# Substitutions in a nanobody against a CRISPR type III-associated protein

The starting design is a 119-residue nanobody modelled against a mostly helical surface of a CRISPR type III-associated protein domain-containing protein. All structures and binding effects described here are computed, and would need experiments to confirm them.

Target sequence, possibly one domain of the protein: MSTFDLNIELLSDTLVGSGEGWGATIDSDIVFDKLGLPYIPAKRIKGCLRESAVEVLEMFEQTNIGFVSQKEIDSLFGEVGKAKSGDLSFLNAYLEDYASNKQWIEWLEDKHGSIFSKDTVLNTFTSIRRQTAIDKHGVKKEHSLRTSRVLKKGLKFSEKMETSEEIEIEKIDFLSFAVRNLRHIGTNRNRGFGLVSCSLSGETVPNYKESIAKFQKLVEE

Starting design: EVQLVESGGGLVQPGGSLTLSCAASGFSISTSIFAWYRQAPGKKRELVAGINNNGFIVYMDSVKGRFTISRDNAKNSVYLQMNSLRAEDTAVYYCAAIYVTPDGYYEYWGQGTLVTVSS

The two are predicted to dock like this:
Amino acid sequence: MSTFDLNIELLSDTLVGSGEGWGATIDSDIVFDKLGLPYIPAKRIKGCLRESAVEVLEMFEQTNIGFVSQKEIDSLFGEVGKAKSGDLSFLNAYLEDYASNKQWIEWLEDKHGSIFSKDTVLNTFTSIRRQTAIDKHGVKKEHSLRTSRVLKKGLKFSEKMETSEEIEIEKIDFLSFAVRNLRHIGTNRNRGFGLVSCSLSGETVPNYKESIAKFQKLVEE
Amino acid sequence: EVQLVESGGGLVQPGGSLTLSCAASGFSISTSIFAWYRQAPGKKRELVAGINNNGFIVYMDSVKGRFTISRDNAKNSVYLQMNSLRAEDTAVYYCAAIYVTPDGYYEYWGQGTLVTVSS
């Protein structure tokens, strides 16, 4: 059995709602739990990472590196449309300090529930963007206010991935490449929100620079 | 033995500023939740601001934007910067350290420092 830490940092403010509502997470891979703390669902992580793995595989095929194929992706993630699960198990990605924040929020709810609310927590991790819509046709007469709620950039999430069996070092290298290739979380990547930086760590994970150098040697041959 | 000693209270005019300090001894604040409370005459003690060991901060609505809680783990101290003070902020201010365990929690309280905002 192998265990890995998937690390995710938000590089941009991330859209989590439009208008002024709190409960409408529209087309976002980020969800808020009952306490108001943000997390990324395991299913979304798995889907995004699988897509990234396919992109990396296409790169490997263009270079004729043949130790990884679609079969290995299906082994790790499971086949699309099949009941058989893959070798990787995914968990929700929570904030790095989730446990201590949960403990304190629960204490606040117990002791100060009359002045403390979920909105207090939500406002800690999000902000409101307000914009006035002004047409360049010289229309300055009608003031319209648009609002968006964004999760603040710089937040760091992590989750543990596990395998039921020990996997080969080459598969771990491939997984690490797929993780590093993952640059967006969100259903609308063209809007300029949802940029992320991701990395894989753990005792069995090779140094990424060494993995890159190894790959470069394979391409040269 | 655990001690919390508040200081920095006093008389101030409306719109003025004060900085409260709370020095802890007998334990490290680096692993504790810290809070400022206040109690006005005839009123229940109420939470003003709290900060956990990772810097997650909560304020009551009436002080948000005017008050700032901070901690200095090296000096084992917590601070409350109070700006734009109003008559309604007049109270005895207490600092408290909260240590949470699986079985419950422990609260340690200072003796309080009086803040009077007089028009």

Numbering is sequential along each chain and follows no antibody scheme. The binder's Ile33 in CDR1 and Asn52, Phe56 and Val58 in CDR2 surround target Trp104. CDR3 meets target Gln103, Trp107 and Lys111, while framework residues Tyr37 and Leu47 rest against target His112. Each design is made from the running best, initially this starting design, and compared with it.

## Phe56Leu

Binder Phe56 lies against target Asn101, Trp104, Ile105, Val121, Thr124 and Phe125. Leucine leaves predicted binding about the same and is not kept. It loses target Asn101 and Phe125 but adds Thr120. Nearby adjustments may compensate: binder Asn54 trades its contact with target Asp97 for the two lost partners, and binder Asn53 hydrogen-bonds to Asp97.

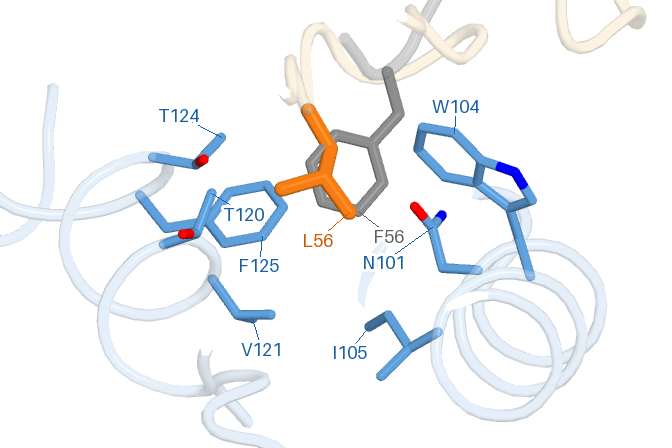
Phe56Leu, with the old side chain in gray, the new one in orange and target residues, including Trp104 and Phe125, in blue. Here and below, any dashes link polar atoms that lie close in one sampled model; the text goes by what most predictions agree on, which may be fewer bonds.

## Tyr105Arg

In CDR3, Tyr105 contacts target Trp107 and Lys111 and hydrogen-bonds to the lysine. Arginine is predicted to diminish binding. The variant cannot be placed reliably, so repulsion between arginine and the positive lysine remains only a possibility.

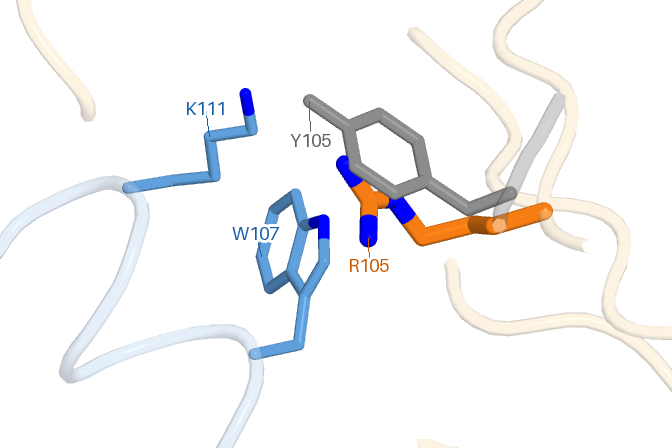
Tyr105Arg laid onto the earlier design's pose, beside target Trp107 and Lys111.

## Asn52Phe

Asn52 in CDR2 hydrogen-bonds to target Asn101 and touches target Trp104. The phenylalanine design comes out behind in the prediction. Its binding geometry is uncertain, but a bulky ring with no hydrogen-bonding groups is plausibly a poor replacement for the small amide.

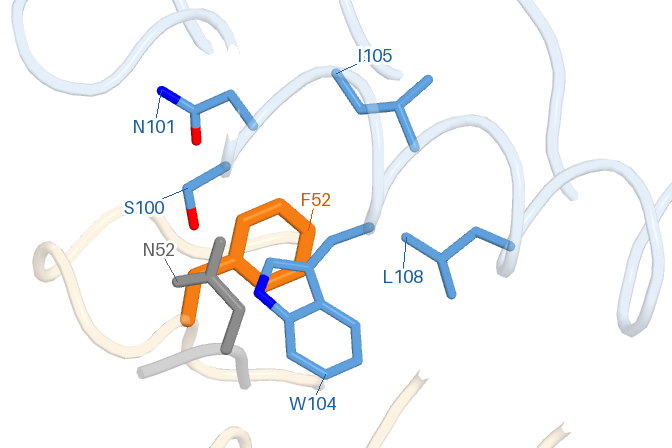
Asn52Phe among target residues including Asn101, Trp104 and Leu108.

## Ile98Arg

Binder Ile98, in CDR3, sits against target Trp107. Substituting arginine diminishes predicted binding and yields no dependable model of the interface. A compact hydrophobic side chain may suit the indole ring better than a long, charged one.

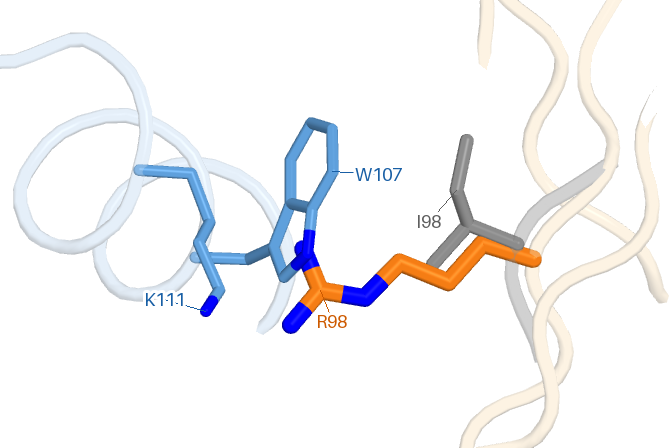
Ile98Arg superimposed on the earlier design's pose, with target Trp107 and Lys111.

## Glu107Ile

Glu107 in CDR3 only grazes target Trp107. With isoleucine here, the design falls behind in the prediction. Its placement is unresolved, and the marginal original contact does not explain the loss.

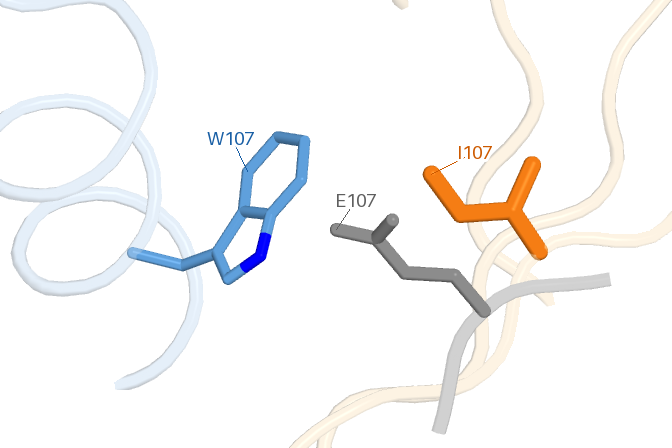
Binder substitution Glu107Ile near target Trp107.

## Tyr105Phe

Phenylalanine removes the hydroxyl from binder Tyr105, which touches target Trp107 and hydrogen-bonds to target Lys111. The substitution is predicted to diminish binding. No trustworthy arrangement emerges, so the loss cannot be assigned to that hydrogen bond.

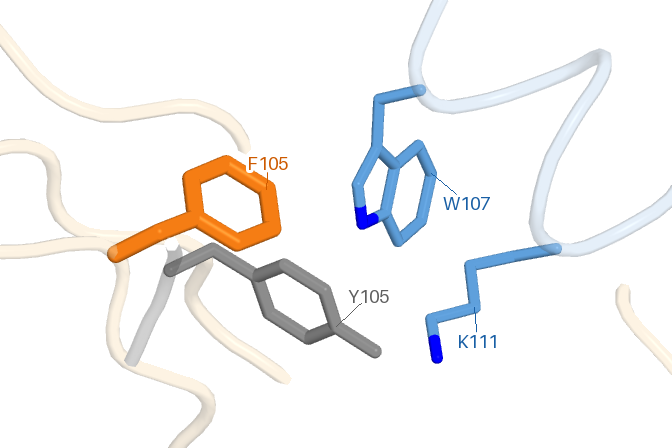
Tyr105Phe overlaid on the earlier design's pose, next to target Trp107 and Lys111.

## Val100Phe

Binder Val100, in CDR3, contacts target Gln103. Phenylalanine is predicted to boost binding, and this design becomes the running best. The ring retains Gln103 and also reaches target Trp107, while the backbone of binder Phe56 gains a hydrogen bond to target Trp104. The larger side chain probably covers aromatic surface that valine cannot reach.

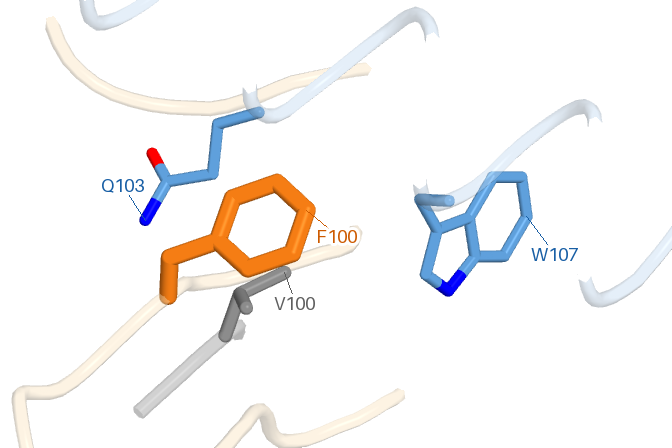
Val100Phe with target Gln103 and Trp107.

## Asn54Ala

In the running best, CDR2 residue Asn54 touches target Asp97 and hydrogen-bonds to target Ser100 and Asn101. Alanine comes out ahead in the prediction, making Asn54Ala + Val100Phe the running best. Ala54 keeps only the Asp97 contact, so the contacts alone do not account for the gain. Polar groups must shed water to pair at an interface, and these hydrogen bonds may not repay that cost.

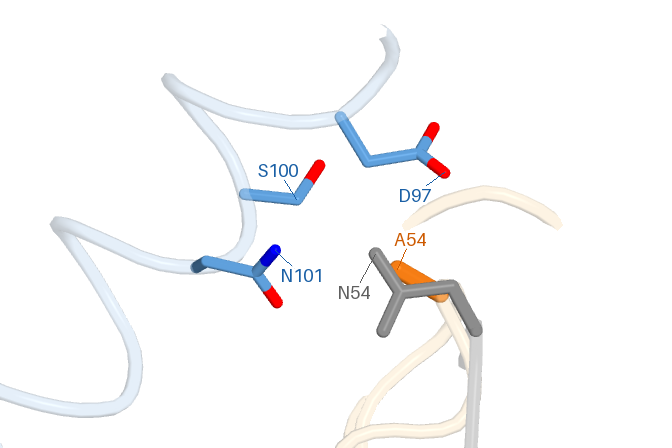
Asn54Ala beside target Asp97, Ser100 and Asn101.

## Ile33Trp

Ile33 in CDR1 rests on target Trp104. Enlarging it to tryptophan diminishes predicted binding. Trp33 touches target Gln103 as well as Trp104, but the backbone hydrogen bond from binder Phe56 to Trp104 disappears. The extra bulk may disturb how the neighboring loop sits.

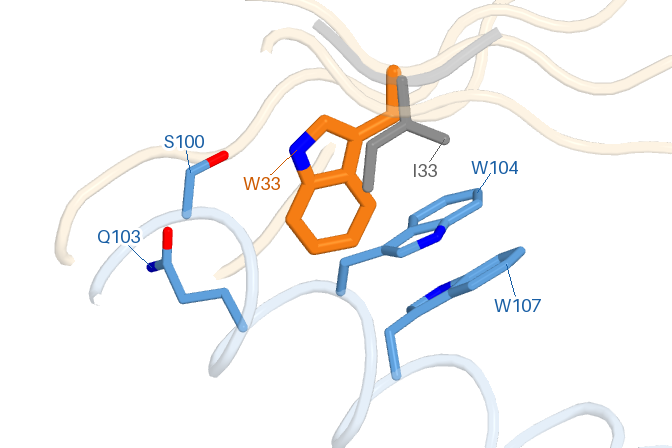
Ile33Trp with target Ser100, Gln103, Trp104 and Trp107.

## Phe56Leu on Asn54Ala + Val100Phe

Binder Phe56 now has its original contacts plus the backbone hydrogen bond to target Trp104. In this background, leucine comes out behind in the prediction. It retains only target Trp104, Ile105 and Thr124 and loses the hydrogen bond, although binder Phe100 gains contact with Trp104. The earlier tolerance of leucine may have depended on compensation by binder Asn54, though the backgrounds also differ at position 100.

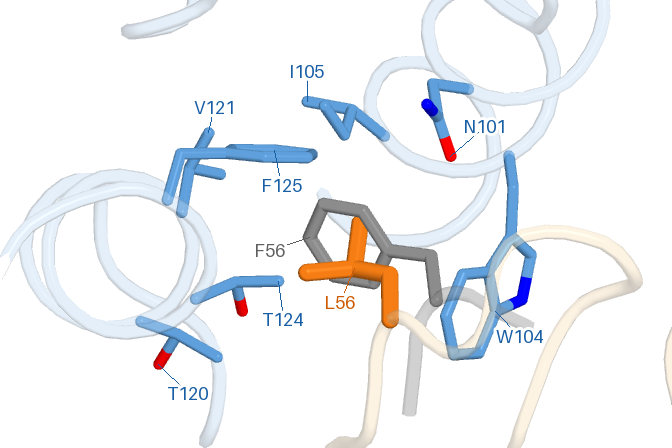
Phe56Leu among target residues including Trp104, Ile105, Val121 and Thr124.

## Glu107Tyr

Tyrosine replaces binder Glu107, which makes only glancing contact with target Trp107. Predicted binding is essentially unchanged, and the running best stands. The new ring does settle against the tryptophan, suggesting that extra contact at this peripheral position is worth little.

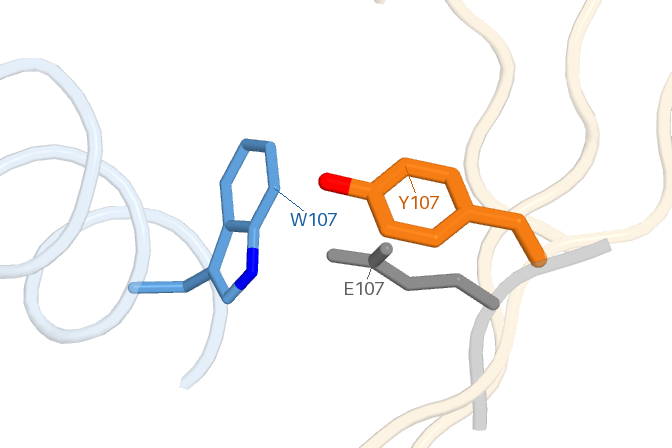
Binder substitution Glu107Tyr beside target Trp107.

## Tyr105Ala

Alanine truncates binder Tyr105, the partner of target Trp107 and Lys111. The design comes out about level in the prediction and is not carried forward. Ala105 merely brushes Trp107 and has no bond to Lys111, so the tyrosine's contacts appear dispensable in this background.

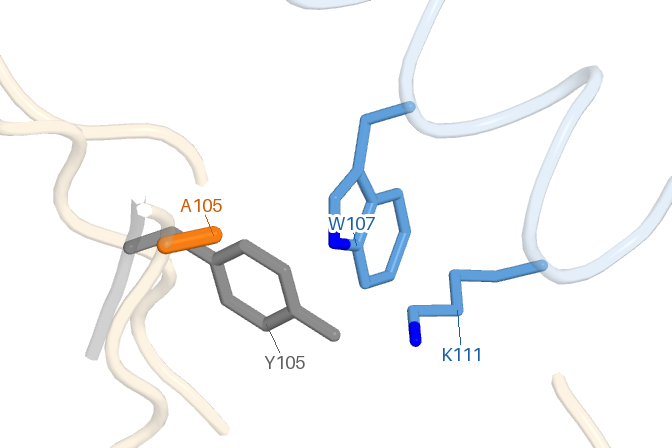
Tyr105Ala with target Trp107 and Lys111.

## Asn52Asp

Aspartate puts a negative charge where binder Asn52 hydrogen-bonds to target Asn101 and touches target Trp104. It is predicted to diminish binding sharply, and the complex cannot be modelled with confidence. Because the two side chains are nearly the same size, the likely cause is burial of a charge or loss of the amide's hydrogen-bond donor. Phenylalanine also lacks that donor.

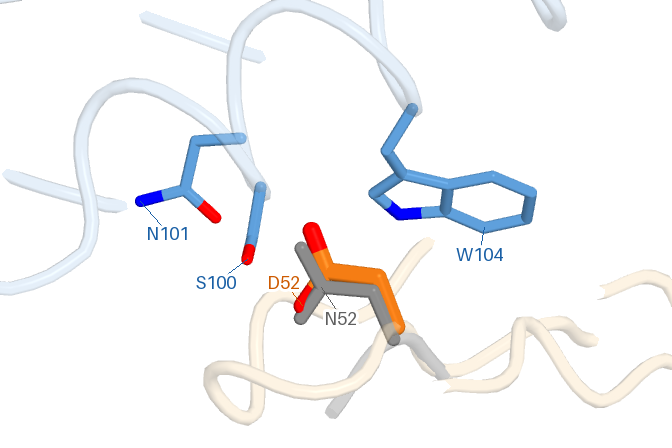
Asn52Asp laid onto the earlier design's pose, with target Ser100, Asn101 and Trp104.

## Phe56Asn

Binder Phe56 covers a largely hydrophobic target patch that includes Trp104, Ile105, Val121 and Phe125. The asparagine design comes out far behind in the prediction, with no reliable placement. A small polar side chain probably cannot cover this surface, which fits the milder effects of hydrophobic leucine.

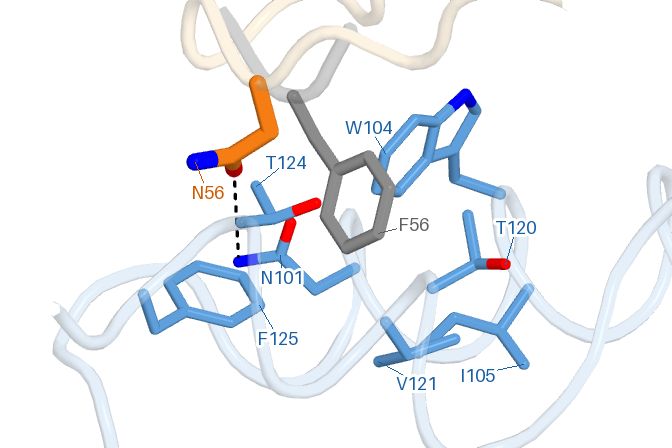
Phe56Asn among target residues including Trp104, Ile105, Val121 and Phe125.

## Tyr105Leu

Leucine puts a branched aliphatic side chain where binder Tyr105 meets target Trp107 and Lys111. Predicted binding diminishes. Leu105 keeps the tryptophan contact and loses the lysine, but the tolerated alanine loses it too, so the contacts leave this result unexplained.

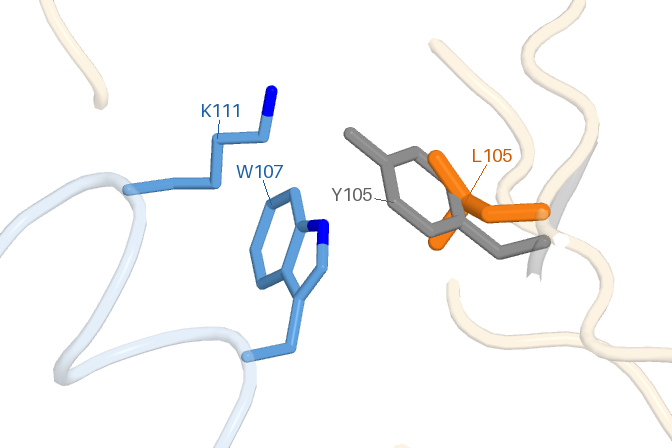
Tyr105Leu next to target Trp107 and Lys111.

## Ile33Ala

Alanine shortens binder Ile33, which lies against target Trp104. The substitution is predicted to boost binding and joins the running best. Ala33 still touches Trp104, binder Phe100 now reaches it too, and the backbone of binder Thr101 hydrogen-bonds to target Gln103. Binder Phe56 exchanges target Asn101 for Phe116, while binder Val58 loses Trp104. Taken with the tryptophan result, this suggests that less bulk at position 33 lets the surrounding loops fit better.

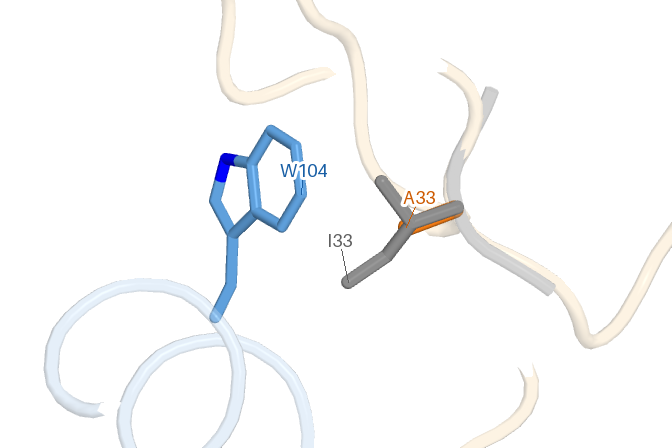
Ile33Ala against target Trp104.

## Ile33Ala + Asn54Ala + Val100Phe

The best design overall carries these three substitutions. It comes out far ahead of the starting design in the prediction, with a confidently modelled interface.

Final design: EVQLVESGGGLVQPGGSLTLSCAASGFSISTSAFAWYRQAPGKKRELVAGINNAGFIVYMDSVKGRFTISRDNAKNSVYLQMNSLRAEDTAVYYCAAIYFTPDGYYEYWGQGTLVTVSS

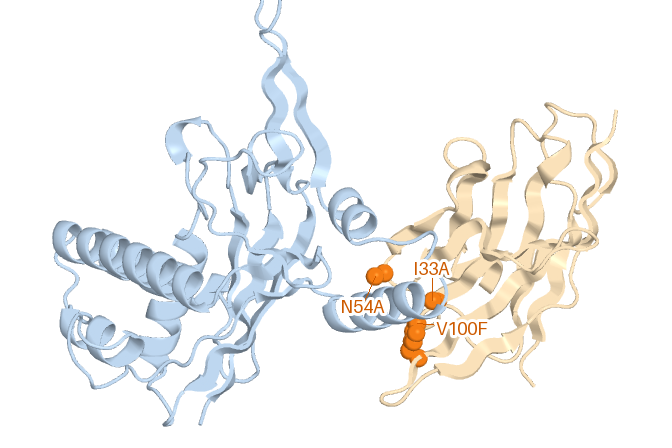
The final complex, with the target in pale blue, the binder in pale orange and the side chains of Ala33, Ala54 and Phe100 as orange spheres.

The predictions favor a binder that encloses target Trp104 and Trp107 and covers the adjoining hydrophobic patch. On the binder, that means phenylalanine at position 56 for the patch, phenylalanine at 100 to span both tryptophans and target Gln103, hydrophobic isoleucine at 98, and a neutral amide at 52 to pair with target Asn101. Small alanines are favored at 33 and 54. Binder Tyr37, Leu47 and Val58 also line the interface, but no substitution tests them.

The predictions disfavor aspartate or phenylalanine at binder position 52, a smaller and especially a polar residue at 56, arginine at 98 and extra bulk at 33. Position 105 accepts tyrosine or alanine better than arginine, phenylalanine or leucine, and 107 accepts glutamate or tyrosine better than isoleucine, although these comparisons span different backgrounds and give no simple chemical rule.